Q: A tyrosine sits on a strand of this tail protein, with a loop bearing lysine, aspartate and methionine close by. I have a nanobody designed against the surface that includes it.

The target is: MAGKNQYDLSNFPYFQYKGRKSNEMGMRILKNMELVVPEPLFNVTDVDGLNRDVVMNRQKYADIDKNFPVRLFKDNEKHIAQSMREVVAWLYSEQEYSPVLFSAYDEYFYKGFPYGGAQALDENVNGLWVDFTIKFKMQPFIFRINGLDERPIRSGQVITNPEEFSSLPIVEFTIPPGSLVDAHFYINGRQFTFDVSSAGTGTFIIDSEDGIAYNKDTMVNVSSDVLITNESYSPFTLDPGRNEINYDGMTNVKITPNWRTLAV

The starting nanobody is: DVQLVESGGGLVQPGGSLRLSCVASGFKFSNHSMGWVRQAPGKGLEWVSEINKIYTTYYADSVKGRFAISRDNAKNTLYLQMNRLKPEDTAVYYCARGEPRKGKYTYAGQGTQVTVSS

Folding the sequences together gives this model.
């Protein structure tokens, strides 16, 4: 009859990290999430004779920290220290950006990880619970959950970015067997050209966030075979609002939009 | 090349439990939805469960509440915990890359046999 947690935490807000929910791990979040605005990053130069700074926008934002005070409740069958060890292993065994979802803000997910170590700060007299603070390092953008949905796209179709920031999509497409001519893809008239003679045929993925292109099945990197408007390779974006998609020389075209906005 | 190696199957009595594992290689595991499909004797492939890149899980109605899918991206490993097994769960279970609930997936392994009988 023993379970991990005898308290009913199902009606309380929780976070999910690496496939586990904090309330299922016996934790209650004690305080509403603080709102934190990511800092835009600039190069700022003081120039003699100018009564203002010269500012160069770096086109990026700083990571943010999110602090969550939590209460870990004792499992009926375990000493509180054993429960704490399980939580520490879950939260702090690896330090890499991973999806973090909050039940109170469930249309979006963060990319982040807990860091700075966990230390029990308060414990009640009988060892029934322990309080501590989890500090998350978070990327400055959050992502719509429905932006992860891969969408088949016909040439000429419009997709609408619902956010005020450009997103970095994943584009999947197939070059039919026997094709020897370049293929083309357009977002609102911005073009990439895929060098079929060099890259070959098959199914390919362009990952705009990582800035790479590869064959889906072999993992051969084909980034050098993607040319954007006679410029060096750069990621595509889906700008806020209307995005008209056109293409030729490819089939089975699919887009994962990765809709995003600034974290708060 | 994509490789998916399933293990953890076996013979179990009704009501018993098994944990399946799938070790993946040849692709960036964390960038893909993953899932399980199964093939009962004399039947076609049936999707069982799916987990996406942000750990959202989906289950076929026949297994909801009994099976739990999970992933360990550091180990490139997909899991399926199967509890309260029924004879109807007897099948070869295959690890799938993609979205088996939508029919958009690839499998490459030999599968692992699960047999539920007295």
């Amino acid at each position: 009859m023993a379970g991990k947690n005898q308290y009913d935490l199902s009606n309380f807000p929780y976070f999910q990290y690496k496939g586990r929910k904090s309330n299922e791990m016996g934790m209650r979040i004690l305080k509403n999430m603080e709102l934190v605005v990511p800092e835009p990053l600039f190069n700022v130069t003081d120039v003699d004779g100018l009564n203002r700074d010269v500012v160069m926008n770096r086109q990026k934002y700083a990571d943010i920290d999110k602090n969550f005070p939590v209460r870990l409740f004792k499992d009926n069958e375990k000493h509180i220290a054993q429960s704490m060890r399980e939580v520490v292993a879950w939260l702090y065994s690896e330090q890499e950006y991973s999806p973090v979802l909050f039940s109170a803000y469930d249309e979006y997910f963060y990319k982040g990880f807990p860091y700075g170590g966990a230390q029990a700060l308060d414990e009640n007299v009988n060892g029934l619970w322990v309080d501590f603070t989890i500090k998350f390092k978070m990327q400055p953008f959050i992502f719509r959950i429905n932006g992860l949905d891969e969408r088949p796209i016909r040439s000429g179709q419009v997709i609408t970015n619902p956010e005020e920031f450009s997103s970095l999509p994943i584009v999947e497409f197939t070059i039919p067997p026997g094709s020897l001519v370049d293929a083309h893809f357009y977002i609102n008239g911005r073009q990439f050209t895929f060098d079929v003679s060099s890259a070959g045929t098959g199914t390919f993925i362009i990952d705009s966030e990582d800035g790479i292109a590869y064959n889906k099945d072999t993992m051969v990197n084909v980034s050098s075979d993607v040319l954007i408007t006679n410029e060096s390779y750069s990621p595509f974006t889906l700008d806020p609002g209307r995005n008209e998609i056109n293409y030729d020389g490819m089939t089975n075209v699919k887009i994962t939009p990765n809709w995003r906005t600034l974290a708060v | 090349d994509v490789q998916l190696v399933e293990s953890g199957g076996g013979l179990v009595q009704p009501g018993g439990s098994l944990r399946l594992s799938c070790v993946a290689s040849g692709f960036k595991f964390s960038n893909h939805s993953m899932g399980w499909v199964r093939q009962a004797p004399g039947k076609g492939l049936e999707w069982v469960s799916e987990i996406n890149k942000i750990y959202t899980t989906y289950y076929a109605d026949s297994v909801k509440g009994r099976f739990a899918i999970s992933r360990d991206n550091a180990k490139n490993t997909l899991y399926l915990q199967m509890n309260r097994l029924k004879p109807e769960d007897t099948a070869v279970y295959y690890c799938a890359r993609g979205e088996p609930r939508k029919g958009k997936y690839t499998y490459a392994g030999q599968g692992t046999q699960v047999t539920v009988s007295s």

How should I read the comparisons?

A: Both the structures and the effects, which are judged at the binding interface, are computed rather than measured. Each mutant is compared with the parent, the best design so far. Numbering runs sequentially along each chain and follows no antibody scheme.

Q: What does K28F do in the binder?

A: K28 forms a salt bridge with target D210. Replacing it is predicted to boost binding. F28 rests against that tyrosine, target Y214, and against M219, while binder Y55 loses contact with target P99. Covering this nonpolar patch probably repays the lost charge pair. This mutant becomes the parent.

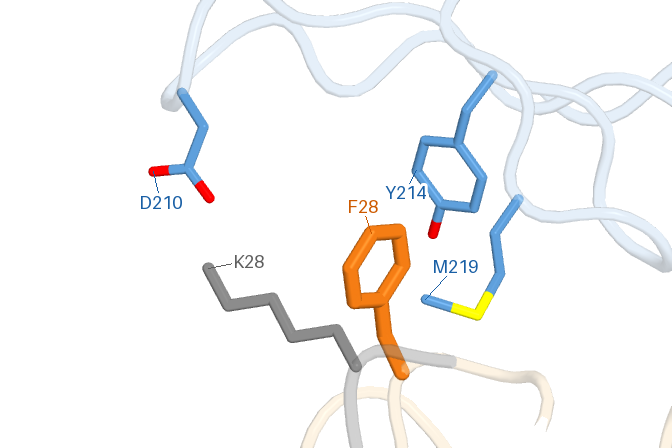
K28F is shown with target D210, Y214 and M219, with the old side chain gray, the new one orange and target residues blue. Each close-up shows one of several predicted models, with close polar atoms joined by dashes; the text follows the consensus of the predictions, so the two can differ.

Q: And F28T, at the same position?

A: This removes the ring lying against target Y214 and M219. Predicted affinity decreases sharply, and F28 stays. No reliable bound arrangement emerges, perhaps because threonine is too short and polar to cover the patch.

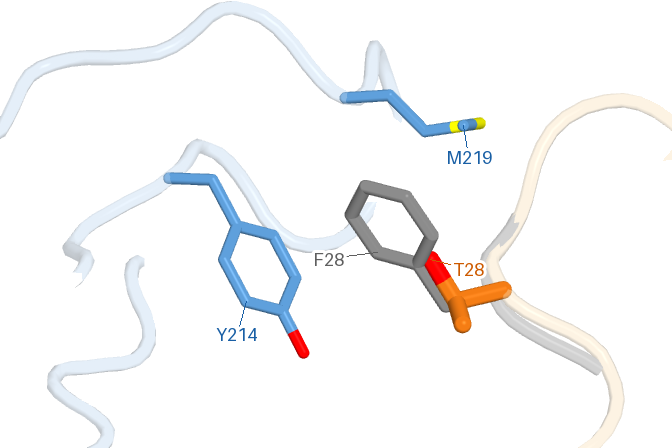
F28T is laid onto the parent's pose, beside target Y214 and M219.

Q: What about its neighbor, with F27R?

A: F27 only grazes target K216 and M219. Predicted binding is essentially unchanged, so the parent stays. R27 finds no lasting contact. Binder V2, F28 and Y55 pick up target M219, I212 and P99, respectively. Binder R97 loses its salt bridge to target D217 but also escapes the like charge of K216. These shifts may cancel out.

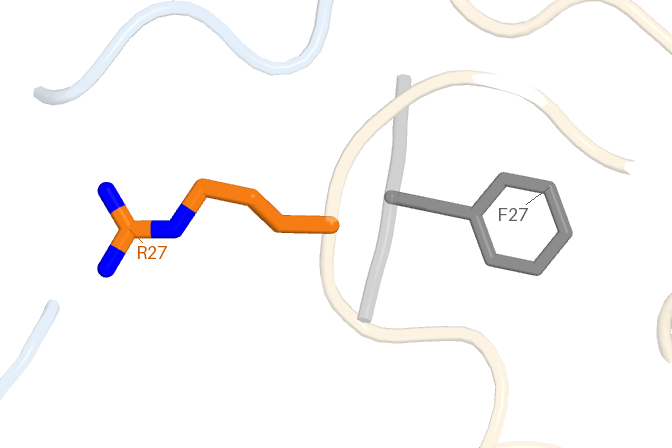
F27R is shown with the parent laid onto the new pose and no target residue near enough to draw.

Q: How does Y55L fare?

A: Y55 lies against K18 and G19 in a target loop. The mutant is expected to be a much weaker binder and is set aside. Its placement on the target is uncertain. A flat ring can lie closely over backbone exposed at a glycine, which branched leucine may be unable to do.

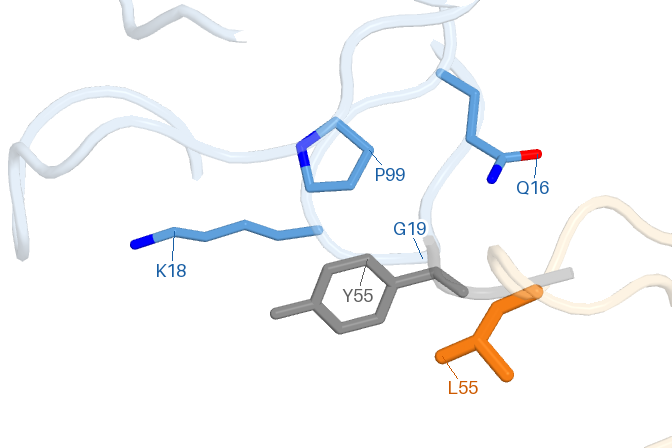
Y55L is shown with target Q16, K18, G19 and P99.

Q: What happens with I54V?

A: I54 nestles among target P99, L101, F109, I145 and L148, and its backbone hydrogen-bonds to Q16. The mutant underperforms badly in silico, so I54 remains. There is no dependable pose to inspect. Valine is just one carbon smaller, which suggests that this hydrophobic pocket needs to be filled closely.

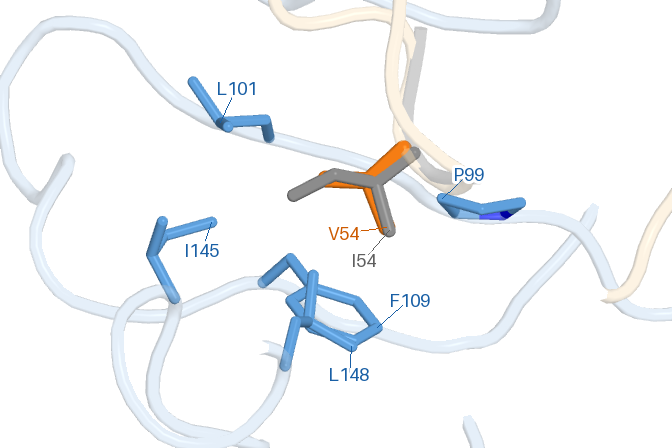
I54V is shown among target P99, L101, F109, I145 and L148.

Q: What about adding a side chain with G26I?

A: G26 makes only glancing contact with target D217 and M219. The mutant performs about as well as the parent in silico and is not kept. I26 merely brushes M219. Binder V2 gains M219, F28 trades M219 for target I212, and binder N31 hydrogen-bonds to target D210. Binder R97 also moves clear of target K216. The added side chain seems to bury too little to matter.

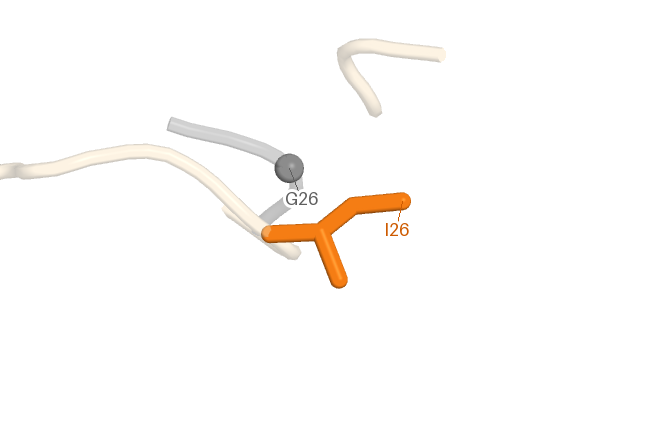
G26I is shown with the parent laid onto the new pose and no target residue within drawing range.

Q: Back at position 27, what does F27L do?

A: It replaces the ring that skims target K216 and M219, and is predicted to diminish binding, so F27 stays. Yet L27 packs against M219, binder F28 gains target I212, and binder R97 no longer sits near K216. These contacts do not explain the decline.

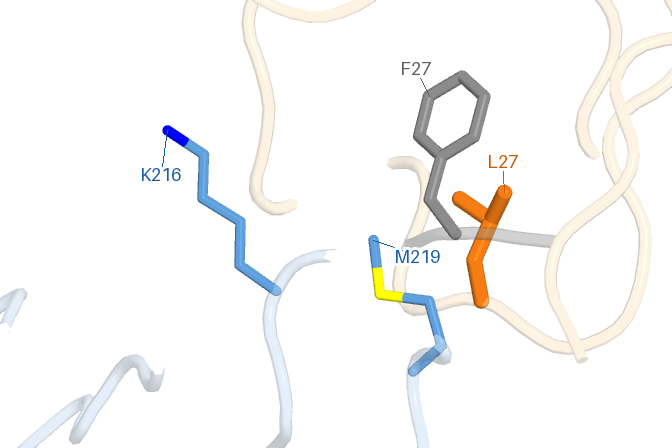
F27L is shown beside target K216 and M219.

Q: And T56L?

A: T56 has only a marginal contact with target Q16. With leucine, predicted affinity increases. L56 reaches target L101 and I145, part of the hydrophobic surface around binder I54, so it probably extends the buried area. T56L joins K28F in the parent.

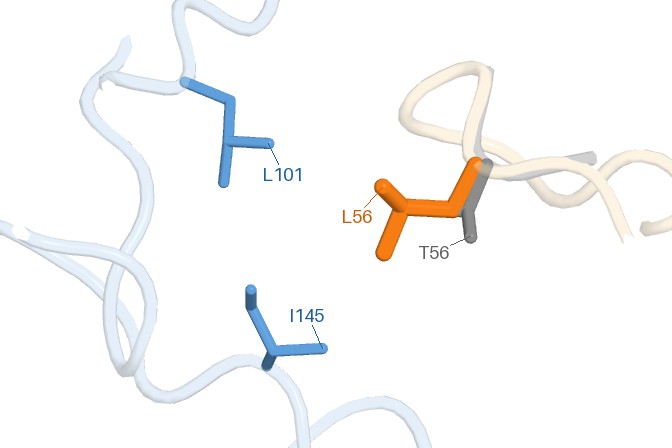
T56L is shown with target L101 and I145.

Q: On that parent, what does Y55G do?

A: Here Y55 covers target K18 and G19 and makes a backbone hydrogen bond to Q16. The mutation is predicted to diminish binding greatly and is dropped. As with leucine, no convincing pose appears. Glycine may also loosen the binder's loop, but the two results together point to the loss of the tyrosine side chain.

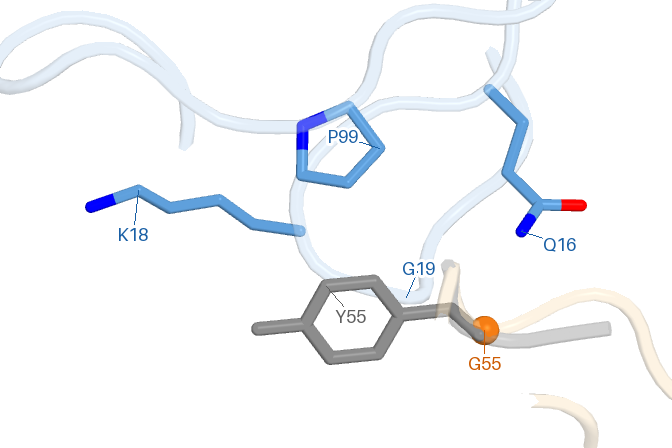
Y55G is shown with target Q16, K18, G19 and P99.

Q: What about introducing a charge with T106D?

A: T106 has no consistent partner on the target. The mutant outperforms the parent in silico and takes its place. D106 forms a salt bridge with target K216, though it also lies near the negative D217. Binder Y107 now leans on D217, while binder I54 loses its backbone hydrogen bond to target Q16. The new charge pair and packing apparently outweigh the costs.

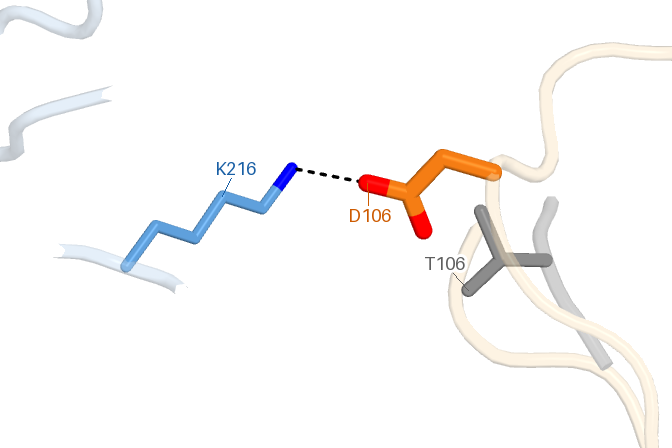
T106D is shown with target K216.

Q: How does F28L compare?

A: F28 still sits against target Y214 and M219. The mutant is expected to be a weaker binder, so phenylalanine stays. L28 touches the same residues, but probably offers less surface than an aromatic ring. That fits the larger loss with the still smaller threonine.

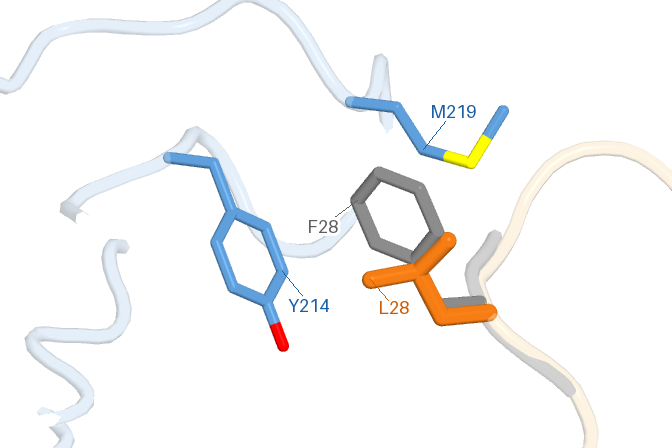
F28L is shown beside target Y214 and M219.

Q: What does K53Y do?

A: K53 lightly contacts target P99, L148 and I170. Predicted affinity decreases steeply, and the mutation is rejected. Y53 does press against L148, but binder V2 loses target D217, and binder R97 loses both its packing with K216 and its salt bridge to D217. The bulky ring may shift the nanobody away from that target loop.

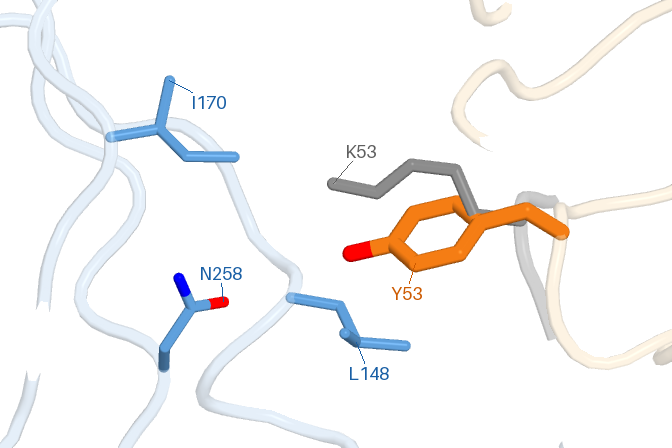
K53Y is shown with target L148, I170 and N258.

Q: And D106Q?

A: D106 pairs with target K216 while sitting near the like charge of D217. The mutant underperforms in silico, so aspartate is retained. Q106 holds no stable contact, and binder V2 and Y107 both lose D217. Since neutral threonine and glutamine each lack a partner here, the negative charge is the likely advantage.

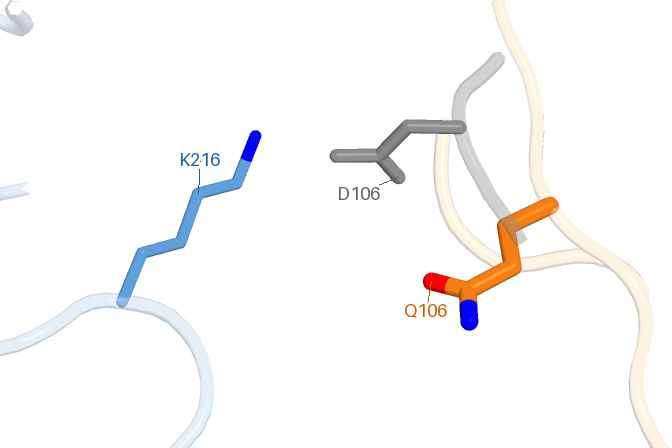
D106Q is shown with target K216.

Q: What about lengthening an amide with N31Q?

A: N31 hydrogen-bonds to target Y214. Predicted affinity stays about level, and the parent is unchanged. Q31 only skims target D207 and Y214, and binder E99 no longer sits near the like charge of target D149. Either the hydrogen bond is worth little, or the relieved repulsion may offset its loss.

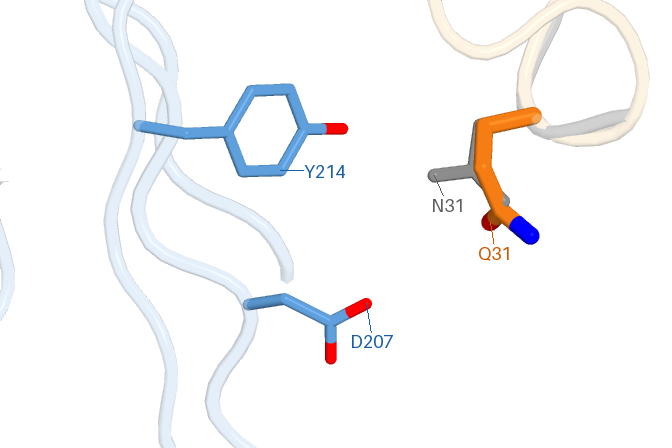
N31Q is shown with target D207 and Y214.

Q: Which design comes out best overall?

A: The one carrying K28F, T56L and T106D. It is expected to be a much stronger binder than the start, and its interface is predicted with confidence.

Its sequence is: DVQLVESGGGLVQPGGSLRLSCVASGFFFSNHSMGWVRQAPGKGLEWVSEINKIYLTYYADSVKGRFAISRDNAKNTLYLQMNRLKPEDTAVYYCARGEPRKGKYDYAGQGTQVTVSS

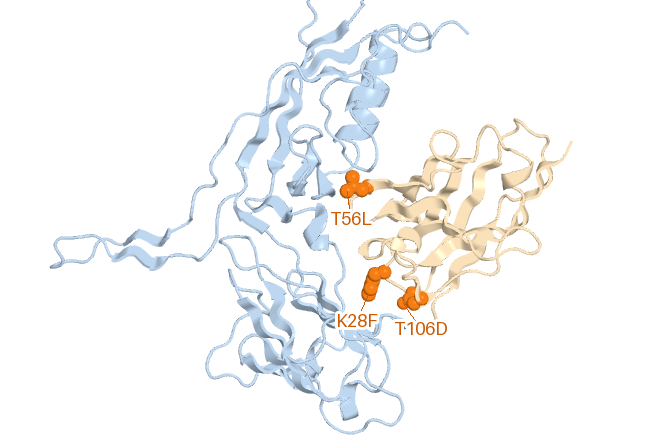
The whole final complex is shown with the target pale blue, the binder pale orange and the side chains that differ from the start as orange spheres.

Q: So what does this target want from a binder?

A: The predictions favor closely fitted nonpolar side chains, supported by charge pairs. Binder I54 and L56 cover the target's hydrophobic surface of P99, L101, F109, I145 and L148. Binder position 55 does best with tyrosine over target K18 and G19, and position 28 with phenylalanine against target Y214 and M219. An aspartate at binder 106 complements target K216, alongside salt bridges from binder R97 to target D217 and from binder K102 to target D149, though neither of those binder positions is varied here.

The predictions disfavor smaller side chains at binder 28, 54 and 55, tyrosine at 53, leucine at 27 and loss of the charge at 106. G26I, F27R and N31Q are tolerated but bring no predicted gain.